One arginine stands out on this target, a small ubiquitin-related modifier (SUMO) from Thalictroideae. It sits on a helix, a long positively charged side chain close to a strand that carries phenylalanines and further basic residues. The binder is a nanobody, numbered sequentially along the chain shown. Its second CDR loop includes positions 52 to 59, and its third includes positions 99 to 107.

Target sequence: MSEAADDDHIKLKIKDQNGKEMFFRIKRTTELGKVIKTYCDRQAMDPKIVRFFCDGQRIRGSETPAELDMDDDVEIDAMIHQTGG

Starting nanobody: QVQLQESGGGLVQAGGSLRLSCAASGHTPTIGSYGWFRQAPGKEREFVGAIELLVGIDSYADSVKDRFTISRDNAKNTVYLEMNNLKPEDTAVYYCAAQDPGNRGFGSPDHMTYWGQGTQVTVSS

Predicted starting complex, target first:
């Protein structure tokens, strides 16, 4: 059977600084900020102290997988930072 | 105010498949997300996967990626955990959990608002 219905979704991974990975399935039109918020909520993280990177480029949240031409199984790094602290 | 009832657990051979159901009743419009957790004897309860109802995003622990899938039937207020390629290490009591919209700190069992009673899954080698 064809998998044509999966063309509008991708799988992505968010990996923290300890190497722990969490996997998400999202539409290619979903704003990455929603994925980031879901990740932070699941990890009990304050989104103000964590930044997210794909291939060294910071993800700000308004981007979508479609806009960034992301392929399936893309990796996003979550890095804790401190501002003013 | 919300009751969760798991079903579908049982004994299955390694490599087999099983589908768990979590039926919600009561004030279900207040549910923002569902989660699946499991607890093996002598181990802590661990996250398996979750679905955020508003944004439609599902997530999974590394140990079950590509093997487990969460789906839902909104008309029945039911969430499913489809488990494929089961391994003896998947043996555990599986719990459905739910959380209100807007609650924070949702990556652990301590922050879920409602819990089911659990259903046993046993995978024999």
């Amino acid at each position: 059977m064809s998998e044509a219905a999966d063309d509008d979704h991708i799988k992505l991974k968010i990996k923290d600084q300890n190497g722990k990975e969490m996997f998400f399935r999202i539409k290619r039109t979903t704003e990455l900020g929603k994925v980031i918020k879901t990740y932070c909520d699941r990890q009990a993280m304050d989104p103000k102290i964590v930044r997210f990177f794909c291939d060294g480029q910071r993800i700000r949240g308004s981007e979508t997988p479609a806009e960034l031409d992301m392929d399936d199984d893309v990796e996003i790094d979550a890095m804790i930072h401190q501002t003013g602290g | 105010q919300v009751q969760l009832q798991e079903s579908g657990g049982g004994l299955v051979q390694a490599g087999g498949s099983l589908r768990l159901s979590c039926a919600a009743s009561g004030h279900t419009p207040t549910i923002g997300s569902y989660g699946w957790f499991r607890q093996a004897p002598g181990k802590e309860r661990e996250f398996v996967g979750a679905i955020e109802l508003l944004v439609g995003i599902d997530s999974y622990a590394d140990s079950v990626k590509d093997r487990f899938t969460i789906s839902r039937d909104n008309a029945k207020n039911t969430v499913y955990l489809e488990m494929n390629n089961l391994k003896p290490e998947d043996t555990a009591v599986y719990y459905c959990a739910a959380q209100d919209p807007g609650n924070r700190g949702f990556g652990s069992p301590d922050h879920m608002t409602y819990w089911g009673q659990g259903t046993q899954v046993t995978v024999s080698s």

The arginine is Arg42. Its helix also presents Lys34, Val35, Lys37, Thr38 and Asp41, and the neighboring strand runs from Lys20 to Lys27. Every effect reported here is read from the interface score of a structure prediction model, so structures and outcomes alike are computed, not measured. The starting nanobody has no reliable predicted placement on the target.

### Design 1: positions 58, 59 and 106

Three substitutions go into the starting nanobody: aspartate 58 to glutamate and serine 59 to glutamate in the second CDR loop, and phenylalanine 106 to lysine in the third. With no reliable placement, the old residues have no contacts to describe.

In the triple variant, the bond with the target is predicted to be far stronger than in the starting sequence, and all three substitutions carry forward. Glu58 now pairs with the target's Arg25 through both a salt bridge and a backbone-to-backbone hydrogen bond. Glu59 forms a salt bridge with Arg42 and rests against Met22 and Phe24. Lys106 finds no steady partner. The likely reason is charge: two acids face two arginines.

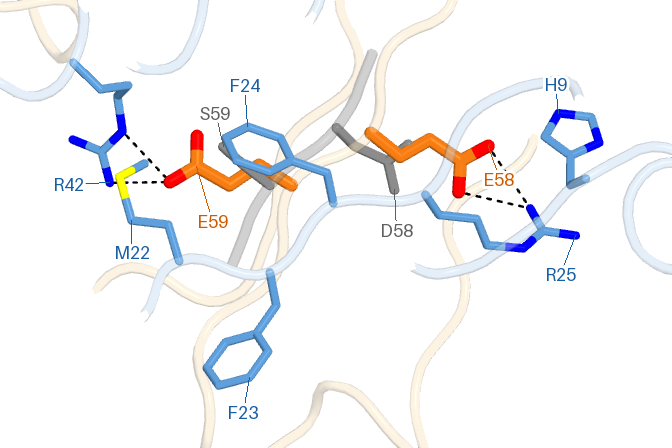
Aspartate 58 to glutamate and serine 59 to glutamate near the target's Arg25 and Arg42, with the old side chains gray, the new ones orange and the target's residues blue. Throughout, dashed lines are the polar contacts of just the one model drawn; only those that persist from model to model count as bonds in the text.

### Design 2: positions 58 and 59

Glutamate 58 to threonine and glutamate 59 to threonine are made together. In the parent sequence, these glutamates hold the salt bridges to Arg25 and Arg42.

The double threonine change is predicted to hurt binding, so both glutamates stay. Thr58 keeps only the backbone hydrogen bond with Arg25, and Thr59 still lies against Met22 and Phe24. Elsewhere, the binder's Glu52 gains contact with Thr38, and Ile57 with Thr30. Threonine is uncharged, so losing both salt bridges probably outweighs these gains.

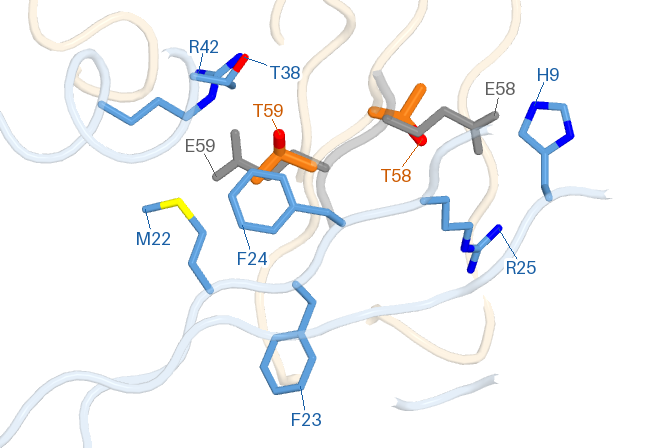
Glutamate 58 to threonine and glutamate 59 to threonine near the target's Met22, Phe24, Arg25 and Arg42.

### Design 3: positions 56 and 106

Glycine 56 to aspartate, in the second CDR loop, is paired with lysine 106 to phenylalanine, which restores the starting residue there. Gly56 only grazes Arg25, and Lys106 has no settled contact.

Binding after this pair of substitutions is predicted to be stronger, and both carry forward. Asp56 forms a salt bridge with the target's Lys27. Phe106 sits against Thr38, and its backbone hydrogen-bonds to Asp41 and Arg42, while the backbone of neighboring Gly105 also bonds to Asp41. A new acid beside a lysine, and the removal of a lysine from near Arg42, both plausibly help; their shares cannot be separated.

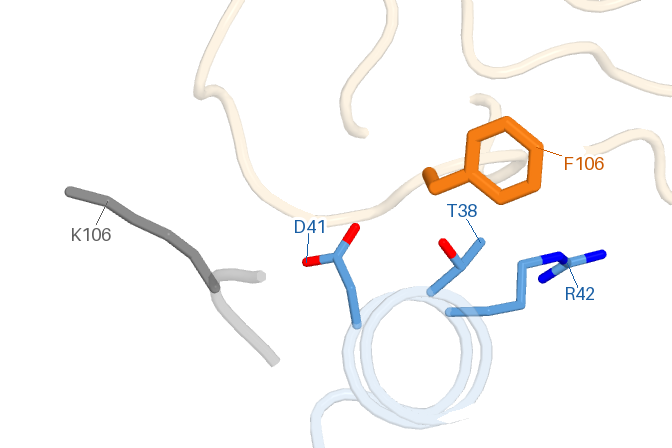
Lysine 106 to phenylalanine near the target's Thr38, Asp41 and Arg42, with the old binder laid onto the new placement.

### Design 4: positions 99 and 107

Both substitutions fall in the third CDR loop: glutamine 99 to arginine and glycine 107 to tyrosine. Gln99 has no steady contact, and Gly107 makes only slight contact with Arg42.

This variant was built from the parent sequence. Toward the target, it is predicted to be the stronger binder, and it becomes the new parent. Tyr107 hydrogen-bonds to Arg42 and lies against it. Glu52 also gains a salt bridge with Arg42, while Phe106 and Ile57 let go of Thr38. Arg99 comes close to Arg42, a like-charge approach that does not explain a gain. The tyrosine, both aromatic and polar, is the easier change to credit, though the two were not tested apart.

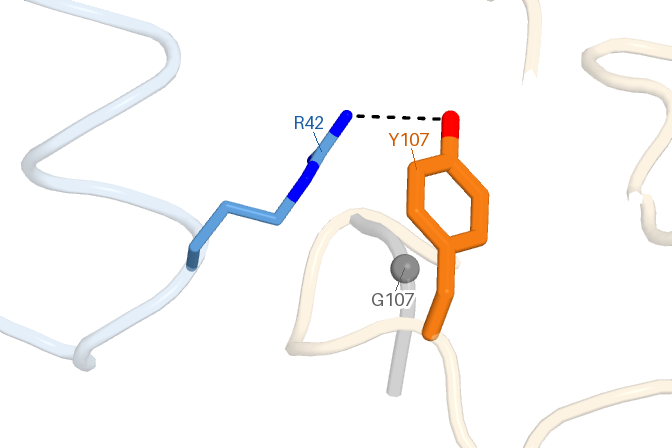
Glycine 107 to tyrosine beside the target's Arg42.

### Design 5: positions 58 and 59

Glutamate 58 to aspartate comes with glutamate 59 to tryptophan. In the parent sequence, Glu58 holds Arg25, while Glu59 touches Phe24 and forms a salt bridge with Arg42.

In this variant, the bond with the target is predicted to be far weaker than in the parent sequence, which stays unchanged. Asp58 reproduces every contact Glu58 had. Trp59 covers more surface, reaching Met22, Phe24, Thr38 and Arg42, but has no charge to offer. Tyr107 also loses its hydrogen bond to Arg42. The lost charge pairing at 59 is the likelier cause, since the contacts at 58 survive.

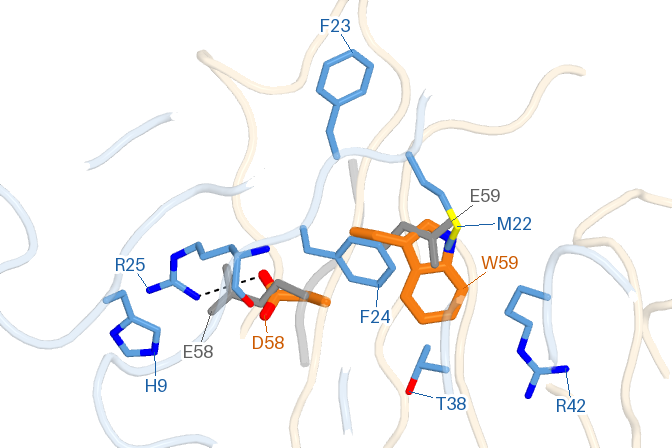
Glutamate 59 to tryptophan and glutamate 58 to aspartate near the target's Met22, Phe24, Arg25, Thr38 and Arg42.

### Design 6: positions 57 and 58

Isoleucine 57 to methionine joins glutamate 58 to tryptophan. Ile57 is buried among the target's Phe24, Ile26, Lys34 and Val35, and Glu58 is paired with Arg25.

The double change is predicted to hurt binding badly, and neither substitution is kept. The model no longer places the binder reliably, so there are no new contacts to read. Methionine is still greasy, whereas tryptophan cannot form a salt bridge with Arg25, which makes position 58 the likelier problem but not a proven one.

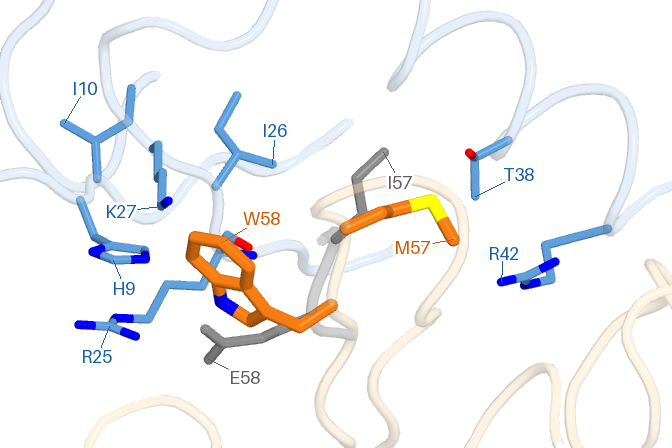
Isoleucine 57 to methionine and glutamate 58 to tryptophan near the target's Arg25 and Ile26, with the variant laid onto the parent's placement.

### Design 7: positions 99, 105 and 106

Three neighbors in the third CDR loop change: arginine 99 to asparagine, glycine 105 to serine and phenylalanine 106 to tryptophan. Arg99 lies near Arg42, and Gly105 lightly touches Asp41 and Arg42. Phe106 rests on Met22, Arg42 and Gln43, with a backbone-to-backbone hydrogen bond to Arg42.

Binding after this triple substitution is predicted to be far weaker, and the parent sequence stands. Trp106 is left with slight contact to Asp41 and Arg42, and the hydrogen bonds from Arg104 and Tyr107 to Arg42 disappear. The larger tryptophan may not fit where phenylalanine did, but the other two changes could contribute.

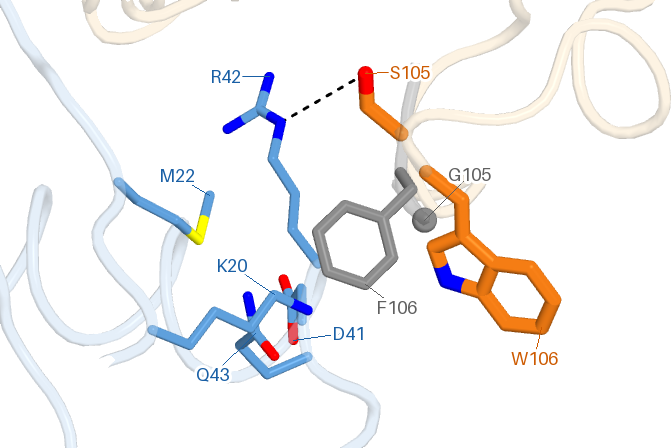
Phenylalanine 106 to tryptophan and glycine 105 to serine near the target's Met22, Asp41, Arg42 and Gln43.

### Design 8: positions 52 and 107

Glutamate 52 to arginine is combined with tyrosine 107 to glutamate. Both old residues serve Arg42, Glu52 by a salt bridge and Tyr107 by a hydrogen bond and side-chain contact.

This variant was built from the parent sequence. Toward the target, it is predicted to be much the weaker binder, and it is set aside. No reliable placement remains. Arg52 puts a positive charge where an acid had met Arg42, so repulsion is a reasonable suspect. Glu107 has a suitable charge, and its part in the loss is unclear.

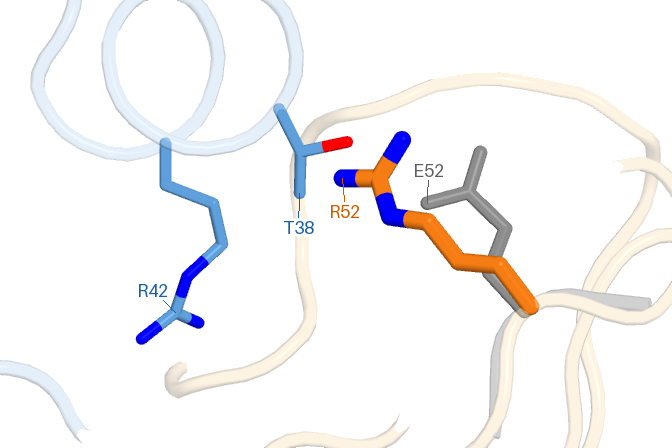
Glutamate 52 to arginine near the target's Thr38 and Arg42.

### Design 9: positions 52, 56 and 106

Glutamate 52 to phenylalanine, aspartate 56 to leucine and phenylalanine 106 to tyrosine are made together. The two acids hold salt bridges, Glu52 with Arg42 and Asp56 with Lys27, and Phe106 covers Met22, Arg42 and Gln43.

In this variant, the bond with the target is predicted to be far weaker than in the parent sequence, which is retained. Phe52 turns to Thr38, Leu56 has no steady contact, and Tyr106 only skims Arg42 and Gln43. Replacing two acids with greasy side chains removes two charge pairs, the most probable reason.

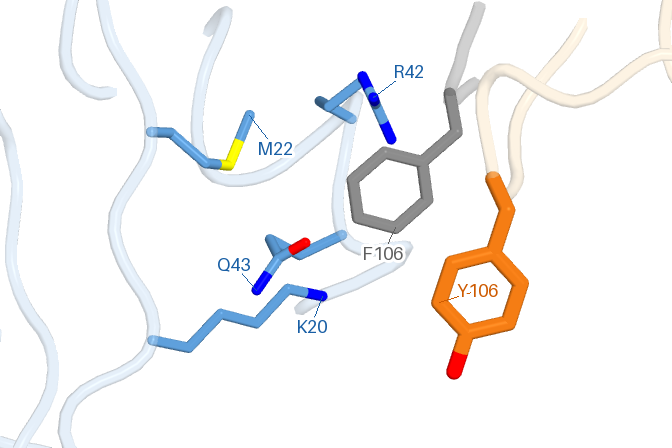
Phenylalanine 106 to tyrosine near the target's Met22, Arg42 and Gln43.

### Design 10: positions 52, 105 and 107

Here glutamate 52 becomes isoleucine, glycine 105 becomes leucine and tyrosine 107 becomes aspartate. Glu52 and Tyr107 both bond to Arg42, and Gly105 lies lightly against Asp41 and Arg42.

The triple change is predicted to hurt binding severely, and none of it is kept. Ile52 contacts Thr38 instead, while Leu105 and Asp107 both lie against Arg42 without a salt bridge or hydrogen bond. Arg42 is still covered, then, but its polar partners are fewer, which probably matters more.

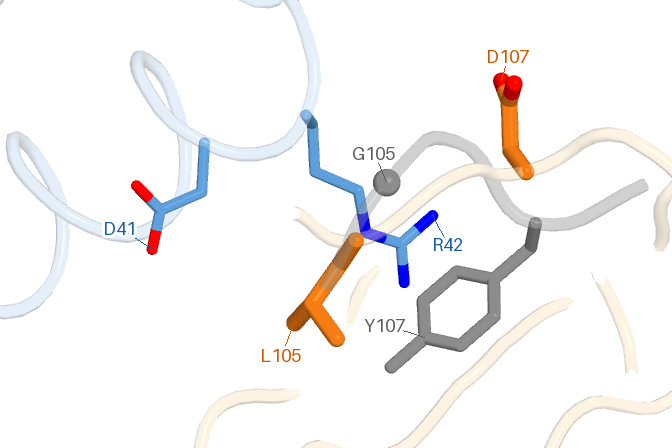
Tyrosine 107 to aspartate and glycine 105 to leucine near the target's Asp41 and Arg42.

### Design 11: positions 52, 57 and 58

Three substitutions fall in the second CDR loop: glutamate 52 to leucine, isoleucine 57 to threonine and glutamate 58 to lysine. They replace the salt bridge to Arg42, the greasy contact with Phe24, Ile26, Lys34 and Val35, and the pairing with Arg25.

Binding after these substitutions is predicted to be far weaker, and the parent sequence remains. The placement is lost altogether. Lys58 would set a positive charge against Arg25, a likely contributor, though any of the three could matter.

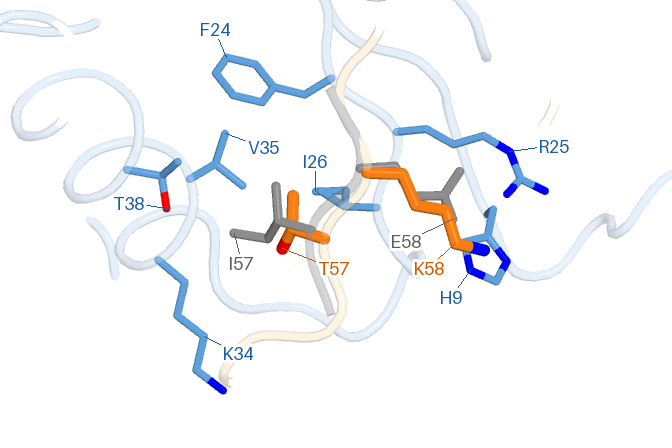
Isoleucine 57 to threonine and glutamate 58 to lysine near the target's Phe24, Arg25, Ile26 and Val35, with the variant laid onto the parent's placement.

### Design 12: positions 104 and 105

Arginine 104 to phenylalanine is paired with glycine 105 to isoleucine. Arg104 forms a salt bridge with the target's Asp41 and a backbone hydrogen bond to Arg42, despite lying near the like charges of Lys37 and Arg42. Gly105 has only light contact.

This variant was built from the parent sequence. Toward the target, it is predicted to be by far the weaker binder, and it goes no further. Phe104 still touches Asp41 but cannot pair with its charge. The bonds from Glu52 and Tyr107 to Arg42 vanish too, so the damage spreads beyond the edited positions.

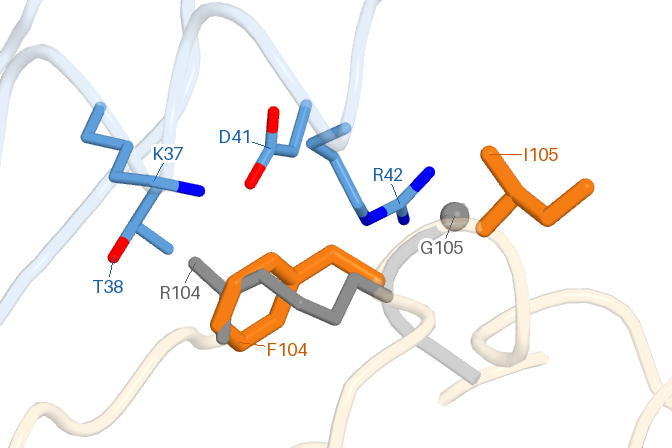
Arginine 104 to phenylalanine and glycine 105 to isoleucine near the target's Lys37, Asp41 and Arg42.

### Design 13: positions 58 and 104

Glutamate 58 to tyrosine and arginine 104 to threonine each replace a charged residue, one paired with Arg25 and the other with Asp41.

In this variant, the bond with the target is predicted to be weaker than in the parent sequence, which is kept. Tyr58 lies against His9 and Arg25 and retains the backbone hydrogen bond. Thr104 still touches Asp41 and keeps its backbone bond to Arg42. Much of the contact survives, but both salt bridges are gone, the probable cost.

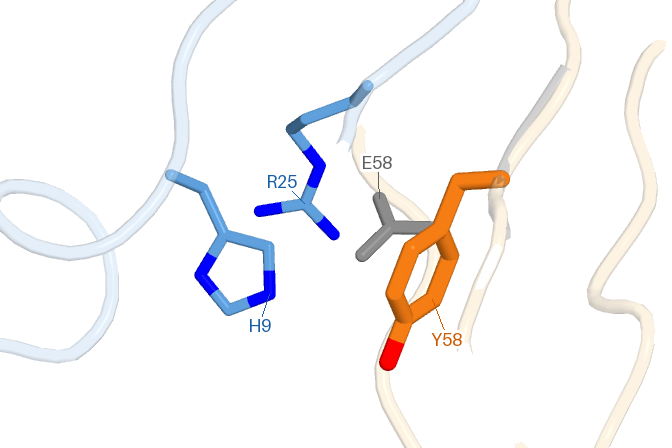
Glutamate 58 to tyrosine near the target's His9 and Arg25.

### Design 14: positions 52 and 106

Glutamate 52 to aspartate is made with phenylalanine 106 to tyrosine. Glu52 forms a salt bridge with Arg42, and Phe106 covers Met22, Arg42 and Gln43.

The double change is predicted to be about neutral for binding, and the parent sequence is left as it was. Asp52 keeps the salt bridge. Tyr106 keeps the backbone hydrogen bond with Arg42 but loses the side-chain contacts. Keeping the acid at 52 probably helps to hold binding level.

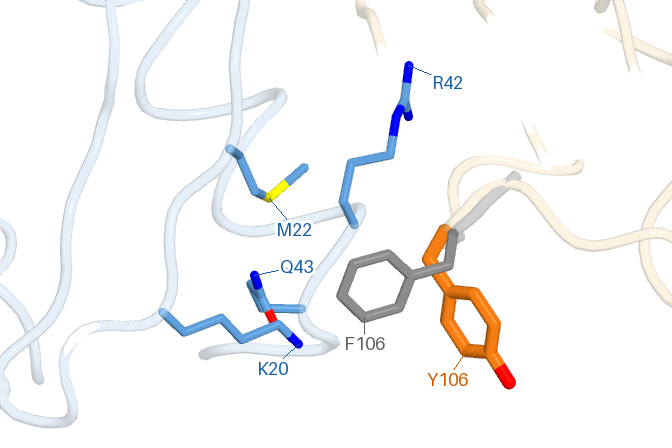
Phenylalanine 106 to tyrosine near the target's Met22, Arg42 and Gln43.

### Design 15: positions 56 and 99

Aspartate 56 to threonine removes the partner of Lys27, and arginine 99 to proline replaces a residue lying near Arg42.

Binding after this pair of substitutions is predicted to be far weaker, and neither is adopted. No reliable placement remains. Losing the acid that meets Lys27 is a plausible cause, but proline can also alter a loop's shape, and the two effects cannot be told apart.

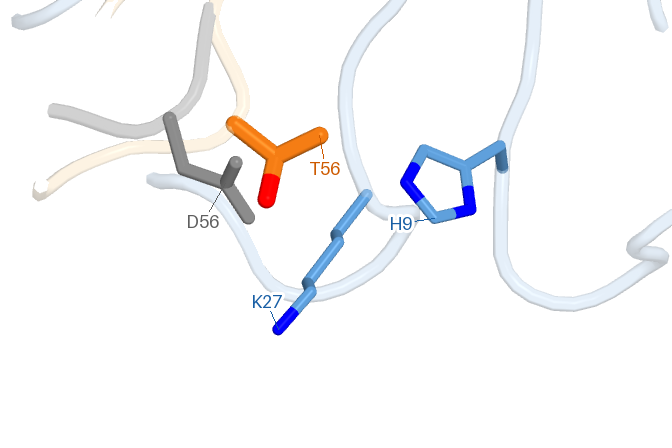
Aspartate 56 to threonine near the target's His9 and Lys27, with the variant laid onto the parent's placement.

### Design 16: positions 59 and 105

Glutamate 59 to glycine removes the side chain that touches Phe24 and pairs with Arg42. Glycine 105 to leucine adds bulk where the loop lightly meets Asp41 and Arg42.

This variant was built from the parent sequence. Toward the target, it is predicted to be much the weaker binder, and the parent sequence is unchanged. Neither new residue has a dependable contact. The missing charge at 59 is a likely factor; the added bulk at 105 may be another.

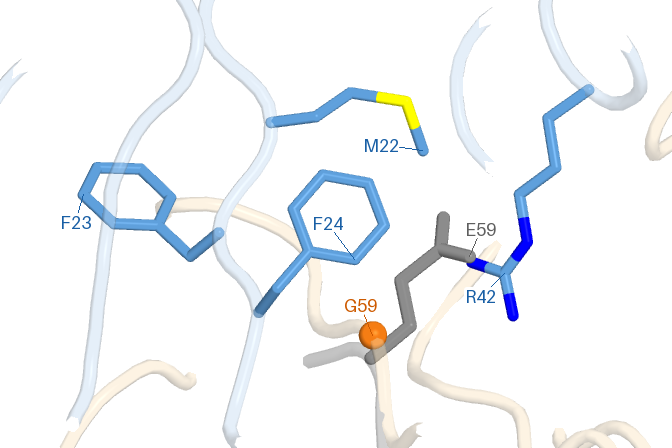
Glutamate 59 to glycine near the target's Met22, Phe24 and Arg42.

### Design 17: positions 59, 104 and 106

Glutamate 59 to serine, arginine 104 to asparagine and phenylalanine 106 to tyrosine are made together. The first two old residues hold salt bridges to Arg42 and Asp41, and Phe106 covers Met22, Arg42 and Gln43.

In this variant, the bond with the target is predicted to be far weaker than in the parent sequence, and no substitution is kept. The binder shifts on the target: Tyr106 moves to Asp41 and Ala44, Asn104 merely brushes Lys37, and Asp56 loses Lys27. Removing two charged partners probably loosens the original placement.

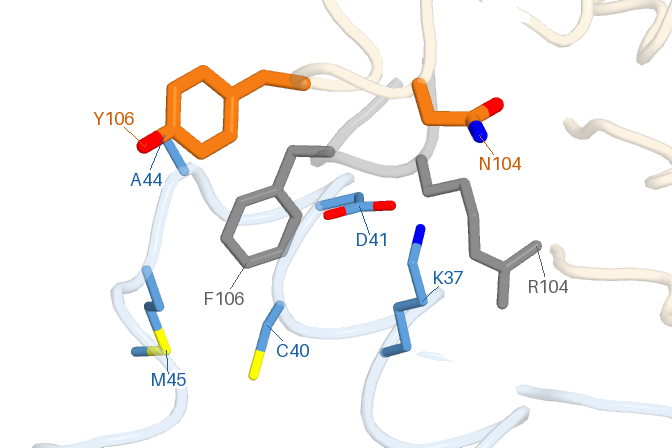
Phenylalanine 106 to tyrosine and arginine 104 to asparagine near the target's Lys37, Asp41 and Ala44, with the old binder laid onto the new placement.

### The best design

The parent sequence from design 4 remains the best, and is predicted to bind far more strongly than the starting nanobody. It differs at five positions: Asp56, Glu58, Glu59, Arg99 and Tyr107.

Final sequence: QVQLQESGGGLVQAGGSLRLSCAASGHTPTIGSYGWFRQAPGKEREFVGAIELLVDIEEYADSVKDRFTISRDNAKNTVYLEMNNLKPEDTAVYYCAARDPGNRGFYSPDHMTYWGQGTQVTVSS

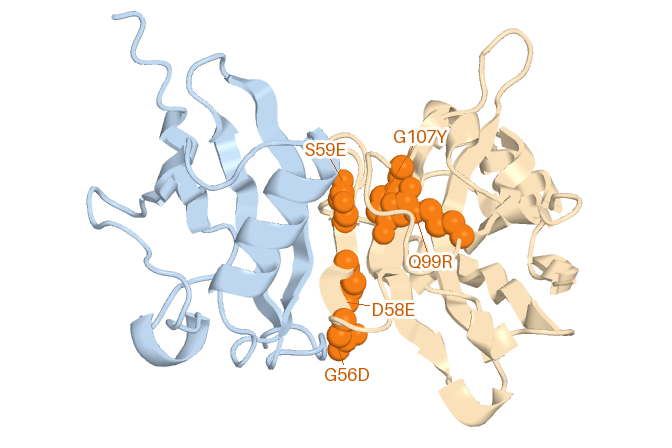
The whole complex, with the target pale blue, the binder pale orange and the side chains that differ from the start shown as orange spheres.

### What this target wants from a binder

The predictions favor acids in the second CDR loop, facing the target's basic surface. Positions 52 and 59 meet Arg42, 58 meets Arg25 and 56 meets Lys27. Aspartate keeps the salt bridge at 52 and at 58, though its effect at 58 was never isolated. Uncharged replacements at these four positions, and basic ones at 52 and 58, appear only in weaker variants. Between the acids, Ile57 fills a greasy patch around Phe24, Ile26 and Val35.

In the third loop, the predictions favor arginine at 104 to pair with Asp41, tyrosine at 107 for Arg42, and phenylalanine at 106, where tyrosine may be tolerated. Gly105 is best left small, and Arg99 left in place, although its contacts do not explain why. Every variant combined substitutions, so these are leanings, not proofs. The main things to avoid are trading a charge pair for greasy surface and placing a positive charge opposite Arg25 or Arg42.